Side chains at the interface of a minibinder and CcmA

The starting design is a minibinder of 91 residues that lays its first strand alongside a strand of its target, the cell shape determination protein CcmA from Spirochaetota. All structures and effects on binding described here are computed predictions, not measurements.

Target sequence: MPTVQKSVIDEDEIDTVLAADIEFSGSIDTPKSLLIKGKVSGSIRCGDDLYIAEKASVSAQIEAVRLVVRGTLAGKVRVSESIQILAGSKVTAELDCADIYIEEGAEKR

Starting binder: NREGRIVLATATIRRLSTGNVLEMELYYDKDGNLLLDLYAEIDGVEYSETLDASDPEAQREARRFLEAHAGGFGLKAVIDIMNRMFERYVN

Here is the predicted structure of the unmutated complex.
């Protein structure tokens, strides 16, 4: 990870943001980065960074390049580069990634 | 879900603060037609359109529907989702 503020999300650098009051179900397919602040179910194919915010709830089949989780995540997840499961998160998803970091204070079952 | 449909992609978006809804569904009907259903309920007013997705103008018409009705759901994200439906299953 580059040095410094990897735990701080710069929303100005994220191509697509799903707001906290959004409840989405269905299929998301984007080649670009995605920040989820609300509720998503179904499937997600993200061709770049996928961020799941602190109060977000995601239950989906997920493909992404890099995944950072601060919220709740269930389903099946395949990530090609890295997964970061940060403090305060609640992850019950099946994870397939060679590089998984689980921060102290995260809940992974 | 209508009997005989083969659903290729769906997107249902609810804005909890307003109760507004947007739905998109790309599917083959029982006769093999490739259709895109568009539905929006904005402040109690319903808008809907069914497009023949194989029509060369369908994607432009879908974009027009979204621009007219879906701005409250993050228009860029909704248009990206619709565009990828066409890219993956139509074009």
């Amino acid at each position: 990870m580059p040095t410094v503020q990897k735990s701080v999300i710069d929303e100005d650098e994220i191509d697509t943001v799903l707001a906290a009051d959004i409840e989405f179900s269905g299929s998301i397919d984007t080649p670009k980065s995605l920040l989820i602040k609300g509720k998503v179910s179904g499937s997600i194919r993200c061709g770049d960074d996928l961020y799941i915010a602190e109060k977000a709830s995601v239950s989906a089949q997920i493909e992404a390049v890099r995944l950072v989780v601060r919220g709740t995540l269930a389903g099946k997840v395949r990530v090609s580069e890295s997964i970061q499961i940060l403090a305060g998160s609640k992850v019950t998803a099946e994870l397939d990634c060679a590089d998984i970091y689980i921060e102290e204070g995260a809940e992974k079952r | 879900n209508r009997e005989g449909r083969i659903v290729l992609a769906t997107a249902t978006i609810r804005r909890l603060s307003t109760g507004n809804v947007l739905e998109m569904e790309l599917y083959y009907d029982k006769d093999g037609n490739l259709l895109l259903d568009l539905y929006a309920e904005i402040d109690g007013v319903e808008y809907s359109e069914t497009l023949d997705a194989s029509d060369p103008e369908a994607q432009r018409e879908a974009r027009r529907f979204l621009e007219a009705h879906a701005g409250g759901f993050g228009l860029k994200a909704v248009i990206d989702i619709m565009n990828r439906m066409f890219e993956r299953y139509v074009n």

The binder's Thr10, Thr12, Arg14 and Leu16 form backbone hydrogen bonds with the target's Ser27, Ser25, Glu23 and Asp21, respectively. Between them, binder Ala11 and Ile13 rest against target Phe24, as does Ile81 from the binder's second helix. That helix also reaches target Asp15 and Asp29. Each mutant is made from the best binder so far, the incumbent, and compared with it.

Is binding gained or reduced by mutating arginine 14 to methionine, where the binder's backbone pairs with target Glu23? Reduced, in the prediction. Met14 keeps the backbone bond, so the contacts do not explain the loss, though a positive charge may suit this acidic stretch of the target.

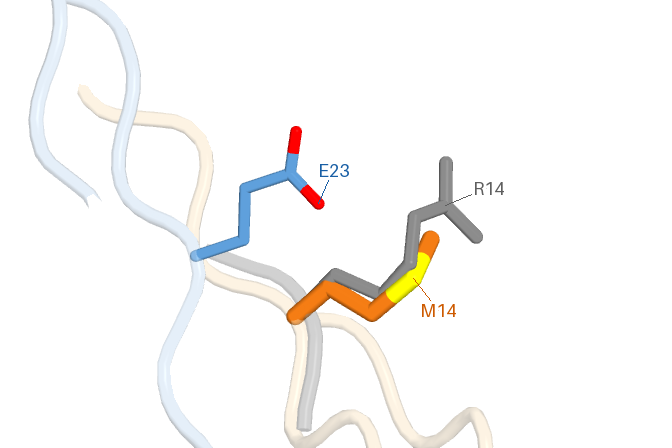
Arginine 14 to methionine beside target Glu23, with the old side chain gray, the new one orange and the target's residues blue. In every panel, a dashed line is a polar contact in that particular model; the text counts only contacts that most of the models share.

Binder Thr10 pairs with target Ser27, while Arg88, on the second helix, forms a salt bridge with target Asp29 close to target Arg45. Is binding diminished by threonine 10 to valine plus arginine 88 to threonine? Yes, predicted binding is diminished. Val10 loses the backbone bond and only grazes the target, and Thr88 makes no lasting contact. Either loss could be responsible.

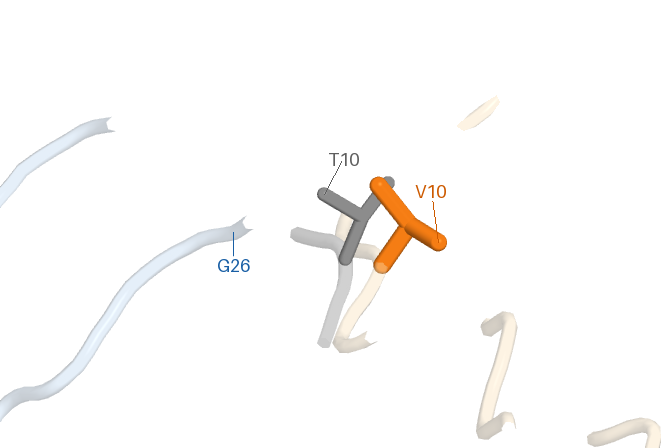
Threonine 10 to valine, with target Gly26.

Which way does binding move with threonine 12 to glutamate, at the strand position paired with target Ser25? There is no clear computed shift, and the incumbent stays. Glu12 preserves the backbone bond and also leans on that serine, which suggests that the side chain matters little here.

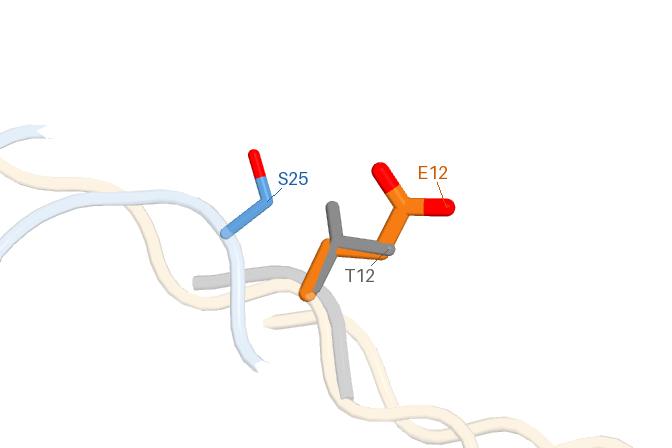
Threonine 12 to glutamate, with target Ser25.

Is arginine 88 to aspartate bad news, at the helix position that bridges to target Asp29? Yes, very bad news for predicted binding. The salt bridge gives way to two neighboring negative charges, and their repulsion probably contributes in this version of the binder.

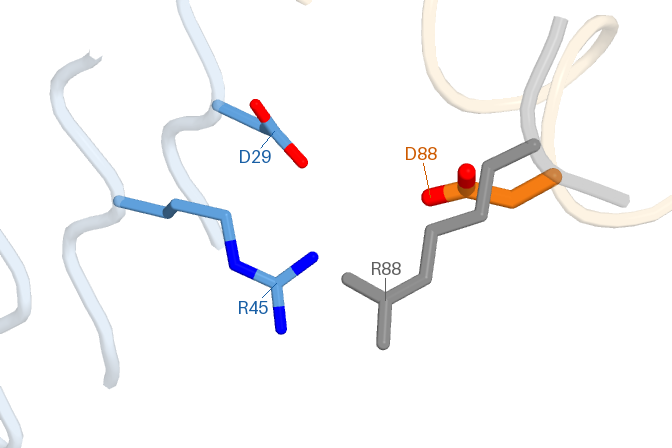
Arginine 88 to aspartate, with target Asp29 and Arg45.

On the binder's strand, Ile13 lies against target Ile22 and Phe24, and Arg14 pairs with target Glu23. Is isoleucine 13 to glutamate plus arginine 14 to alanine beneficial, detrimental or neutral? Severely detrimental, as modelled. The binder can no longer be placed reliably on the target. Pressing a charge onto hydrophobic residues is a plausible cause, although losing the arginine may add to it.

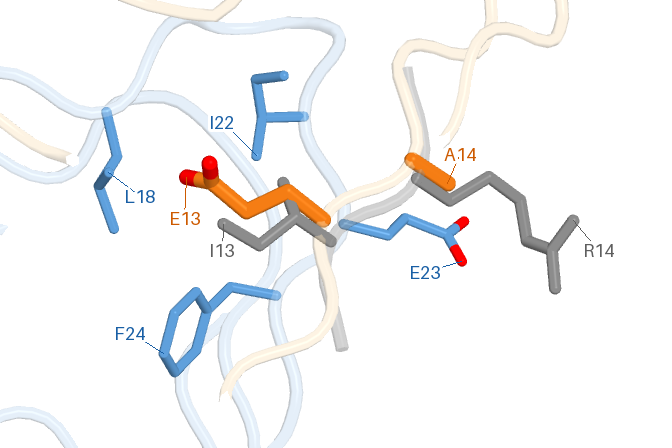
Isoleucine 13 to glutamate and arginine 14 to alanine, with target Leu18, Ile22, Glu23 and Phe24.

Is binding gained or reduced with alanine 11 to leucine, at a strand position touching target Phe24? Neither; the prediction is about the same, so alanine stays. Leu11 meets the same ring, and its extra bulk apparently fits without adding anything useful.

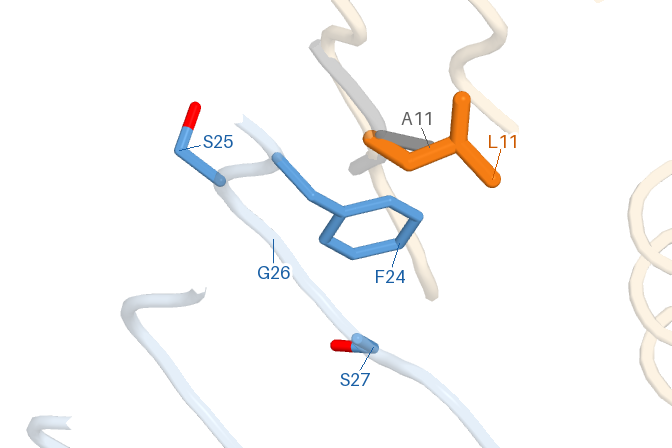
Alanine 11 to leucine, with target Phe24, Ser25, Gly26 and Ser27.

Does arginine 88 to alanine, at the helix position near target Asp29 and Arg45, diminish binding? No, predicted binding is essentially unchanged, and the incumbent stands. Ala88 has no stable contact, and binder Asp80 now lies near the like charge of target Asp15. The salt bridge seems dispensable, perhaps because repulsion from target Arg45 offsets its value. This also casts suspicion on Val10 in the earlier double mutant, though Thr88 is untested alone.

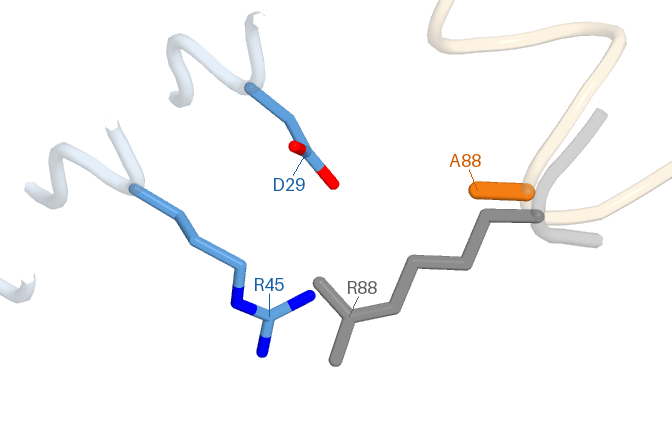
Arginine 88 to alanine, with target Asp29 and Arg45.

Binder Ala11 touches target Phe24, while Arg15, at the strand's end, rests on target Ile22 and forms a salt bridge with target Asp21. In which direction does binding go with alanine 11 to leucine plus arginine 15 to proline? Steeply downward, by computation. No dependable bound arrangement emerges. Since Leu11 alone is tolerated, proline is the likely cause: it removes the salt bridge, and its ring may distort the pairing strand.

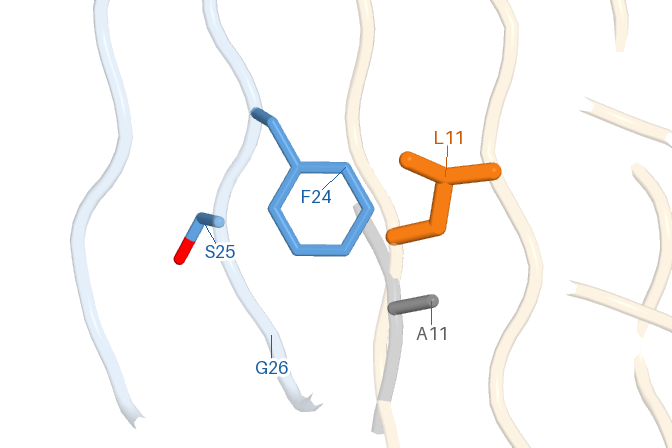
Alanine 11 to leucine, with target Phe24, Ser25 and Gly26.

Binder Arg15 contacts target Asp21 and Ile22, and Ala77, on the second helix, just brushes target Thr16 and Leu18. Is arginine 15 to glutamine plus alanine 77 to glycine bad news? No, it is good news for predicted binding, and this mutant becomes the incumbent. Gln15 still rests on target Ile22 but has no salt bridge, while Gly77 only skims target Thr16. These contacts do not explain the gain or show which mutation supplies it.

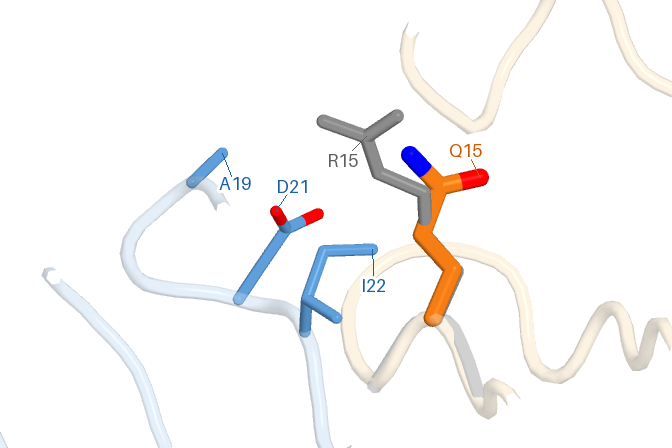
Arginine 15 to glutamine, with target Ala19, Asp21 and Ile22.

Binder Ile13 sits on target Ile22 and Phe24, and Leu16, in the following loop, lies against target Asp21 and Glu23. Is isoleucine 13 to glutamate plus leucine 16 to isoleucine beneficial, detrimental or neutral? Detrimental, the model indicates. Both new residues keep those partners, but contacts shift elsewhere: binder Asp80 gains a hydrogen bond to target Thr16, for instance, and binder Arg84 loses its salt bridge to target Asp29. A carboxylate on a hydrophobic patch is again the suspect, though again it is not tested alone.

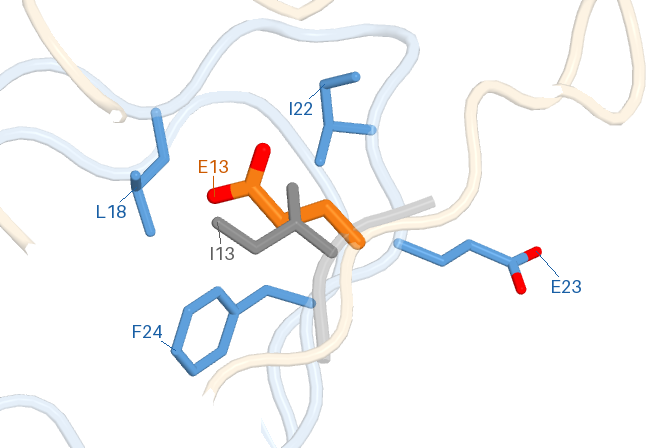
Isoleucine 13 to glutamate, with target Leu18, Ile22, Glu23 and Phe24.

Is binding gained or reduced with isoleucine 13 to phenylalanine, over the same target Ile22 and Phe24? Gained, by a large predicted margin, and the mutation is carried forward. Phe13 keeps both contacts and reaches target Leu18. In addition, Phe73 from the binder's first helix settles against target Ile22, and binder Gln15 hydrogen bonds to target Asp21. The larger aromatic side chain probably fills the hydrophobic space more fully and helps seat its neighbors.

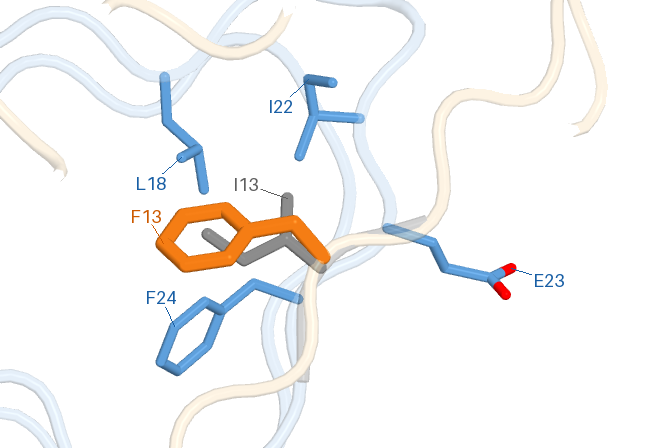
Isoleucine 13 to phenylalanine, with target Leu18, Ile22, Glu23 and Phe24.

On the binder's second helix, Gly77 skims target Thr16 and Arg84 forms a salt bridge with target Asp29. Is binding diminished by glycine 77 to alanine plus arginine 84 to asparagine? No, it is predicted to be enhanced, and both mutations join the incumbent. Asn84 nestles against target Asp29 and Thr30, hydrogen bonding to the latter, and the restored Ala77 lightly touches target Thr16, Val17 and Leu18. Binder Asp80 trades a salt bridge with target Lys32 for a hydrogen bond to target Thr16, while binder Lys76 loses its bridge to target Asp15 and Phe13 leaves target Leu18. Short polar contacts may suit this helix better than long charged ones, but neither mutation can be credited alone.

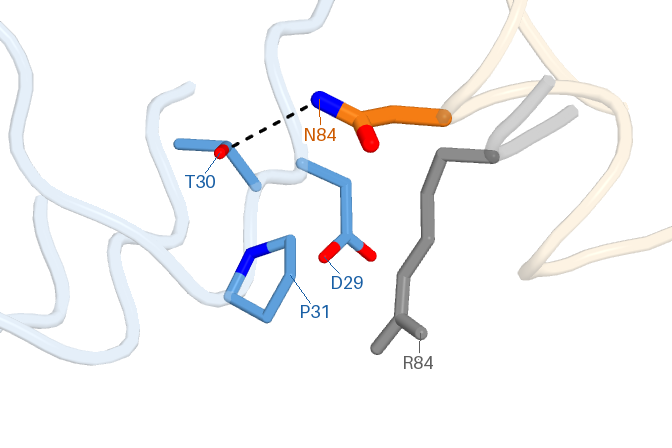
Arginine 84 to asparagine, with target Asp29, Thr30 and Pro31.

Which way does binding shift with leucine 16 to alanine, where the binder's loop makes a backbone bond to target Asp21? Neither way, to judge by the prediction, so leucine remains. Ala16 makes the same bond, which apparently needs no large side chain.

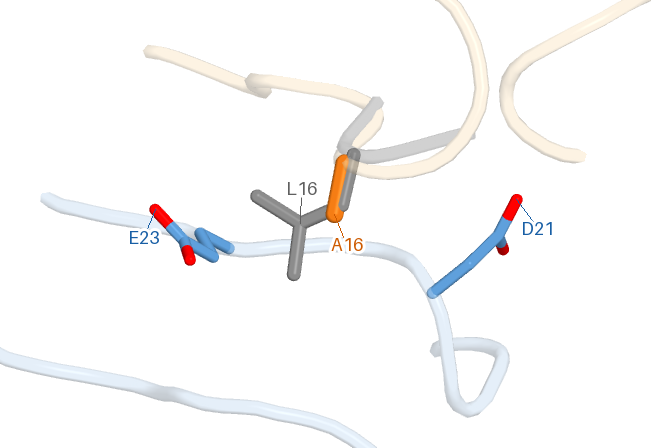
Leucine 16 to alanine, with target Asp21 and Glu23.

Is arginine 14 to proline plus leucine 16 to methionine bad news, at positions whose backbones pair with target Glu23 and Asp21? Yes, computed binding is far worse. Both positions retain a backbone bond, and Met16 also lies against target Glu23, but binder Phe73 loses touch with target Ile22. Proline has no amide hydrogen to donate and fits strands poorly, making it the likelier cause, although methionine could contribute.

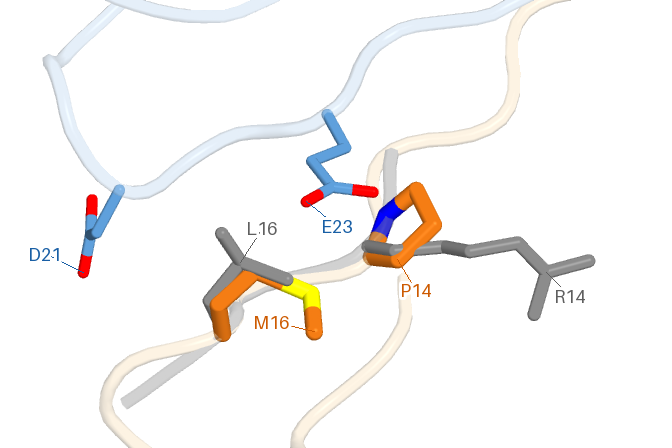
Arginine 14 to proline and leucine 16 to methionine, with target Asp21 and Glu23.

At the strand positions paired with target Ser27 and Ser25, is threonine 10 to tyrosine plus threonine 12 to leucine beneficial, detrimental or neutral? Neutral, as predicted, and neither is kept. An additional hydrogen bond to target Ser27 disappears, but both backbone pairings survive, which seems to be what these positions need.

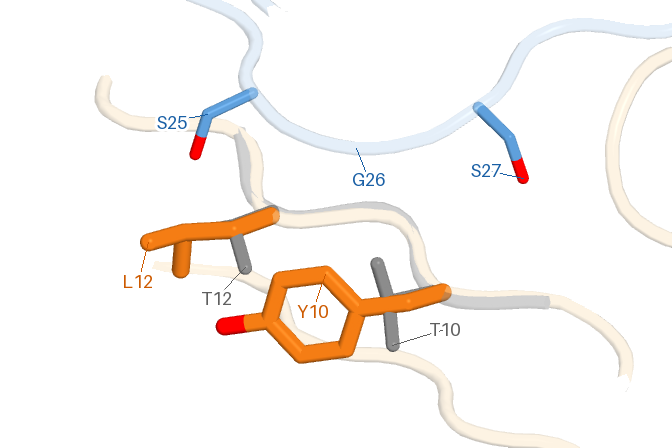
Threonine 10 to tyrosine and threonine 12 to leucine, with target Ser25, Gly26 and Ser27.

Binder Gln15 hydrogen bonds to target Asp21 and rests on target Ile22, while binder Arg88 still bridges to target Asp29. Is binding gained or reduced with glutamine 15 to serine plus arginine 88 to aspartate? Neither; expected binding is about the same, and the incumbent holds. Ser15 makes only faint contact, and Asp88 sits against target Asp29 despite their like charges. The earlier penalty for Asp88 thus appears to depend on the surrounding residues, possibly including position 84, though the contacts do not settle why.

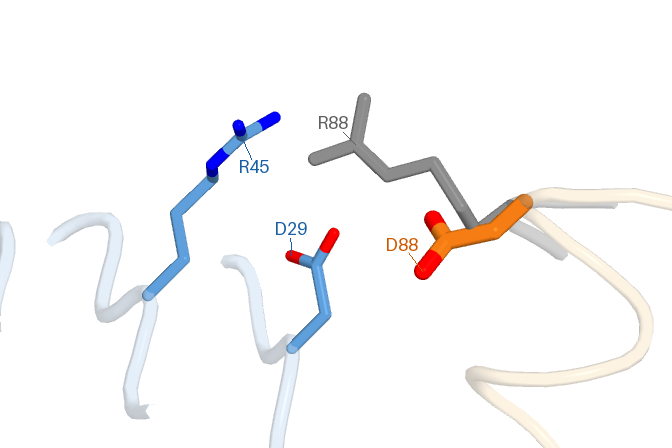
Arginine 88 to aspartate, with target Asp29 and Arg45.

Which design is best overall? It is the one carrying isoleucine 13 to phenylalanine, arginine 15 to glutamine and arginine 84 to asparagine, with position 77 back at alanine. Its interface is modelled with confidence, and its predicted binding is far better than that of the starting design.

Final binder: NREGRIVLATATFRQLSTGNVLEMELYYDKDGNLLLDLYAEIDGVEYSETLDASDPEAQREARRFLEAHAGGFGLKAVIDIMNNMFERYVN

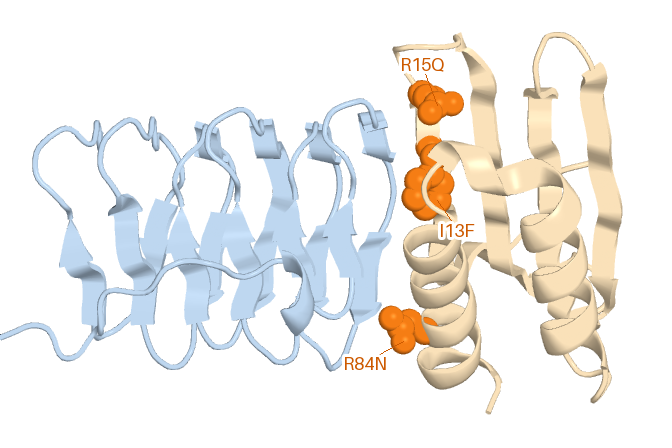
The whole final complex, with the target pale blue, the binder pale orange and the side chains that differ from the start as orange spheres.

What does this target want from a binder? The predictions favor unbroken backbone pairing from binder positions 10, 12, 14 and 16 to the target's Ser27, Ser25, Glu23 and Asp21. They also favor hydrophobic cover for target Ile22 and Phe24, above all from phenylalanine at binder position 13, supported by Ala11 and Phe73. Arginine is preferred at 14, and the best design has neutral amides at 15 and 84, hydrogen bonded to target Asp21 and Thr30, although each arrives alongside another mutation.

Binder positions 11, 12 and 16 accept some variety, as does 10 when its backbone bond survives, and the salt bridge at 88 appears optional. The predictions argue against proline in the pairing strand and negative charge at 13, and they suggest caution with aspartate at 88, whose cost beside target Asp29 depends on the rest of the binder.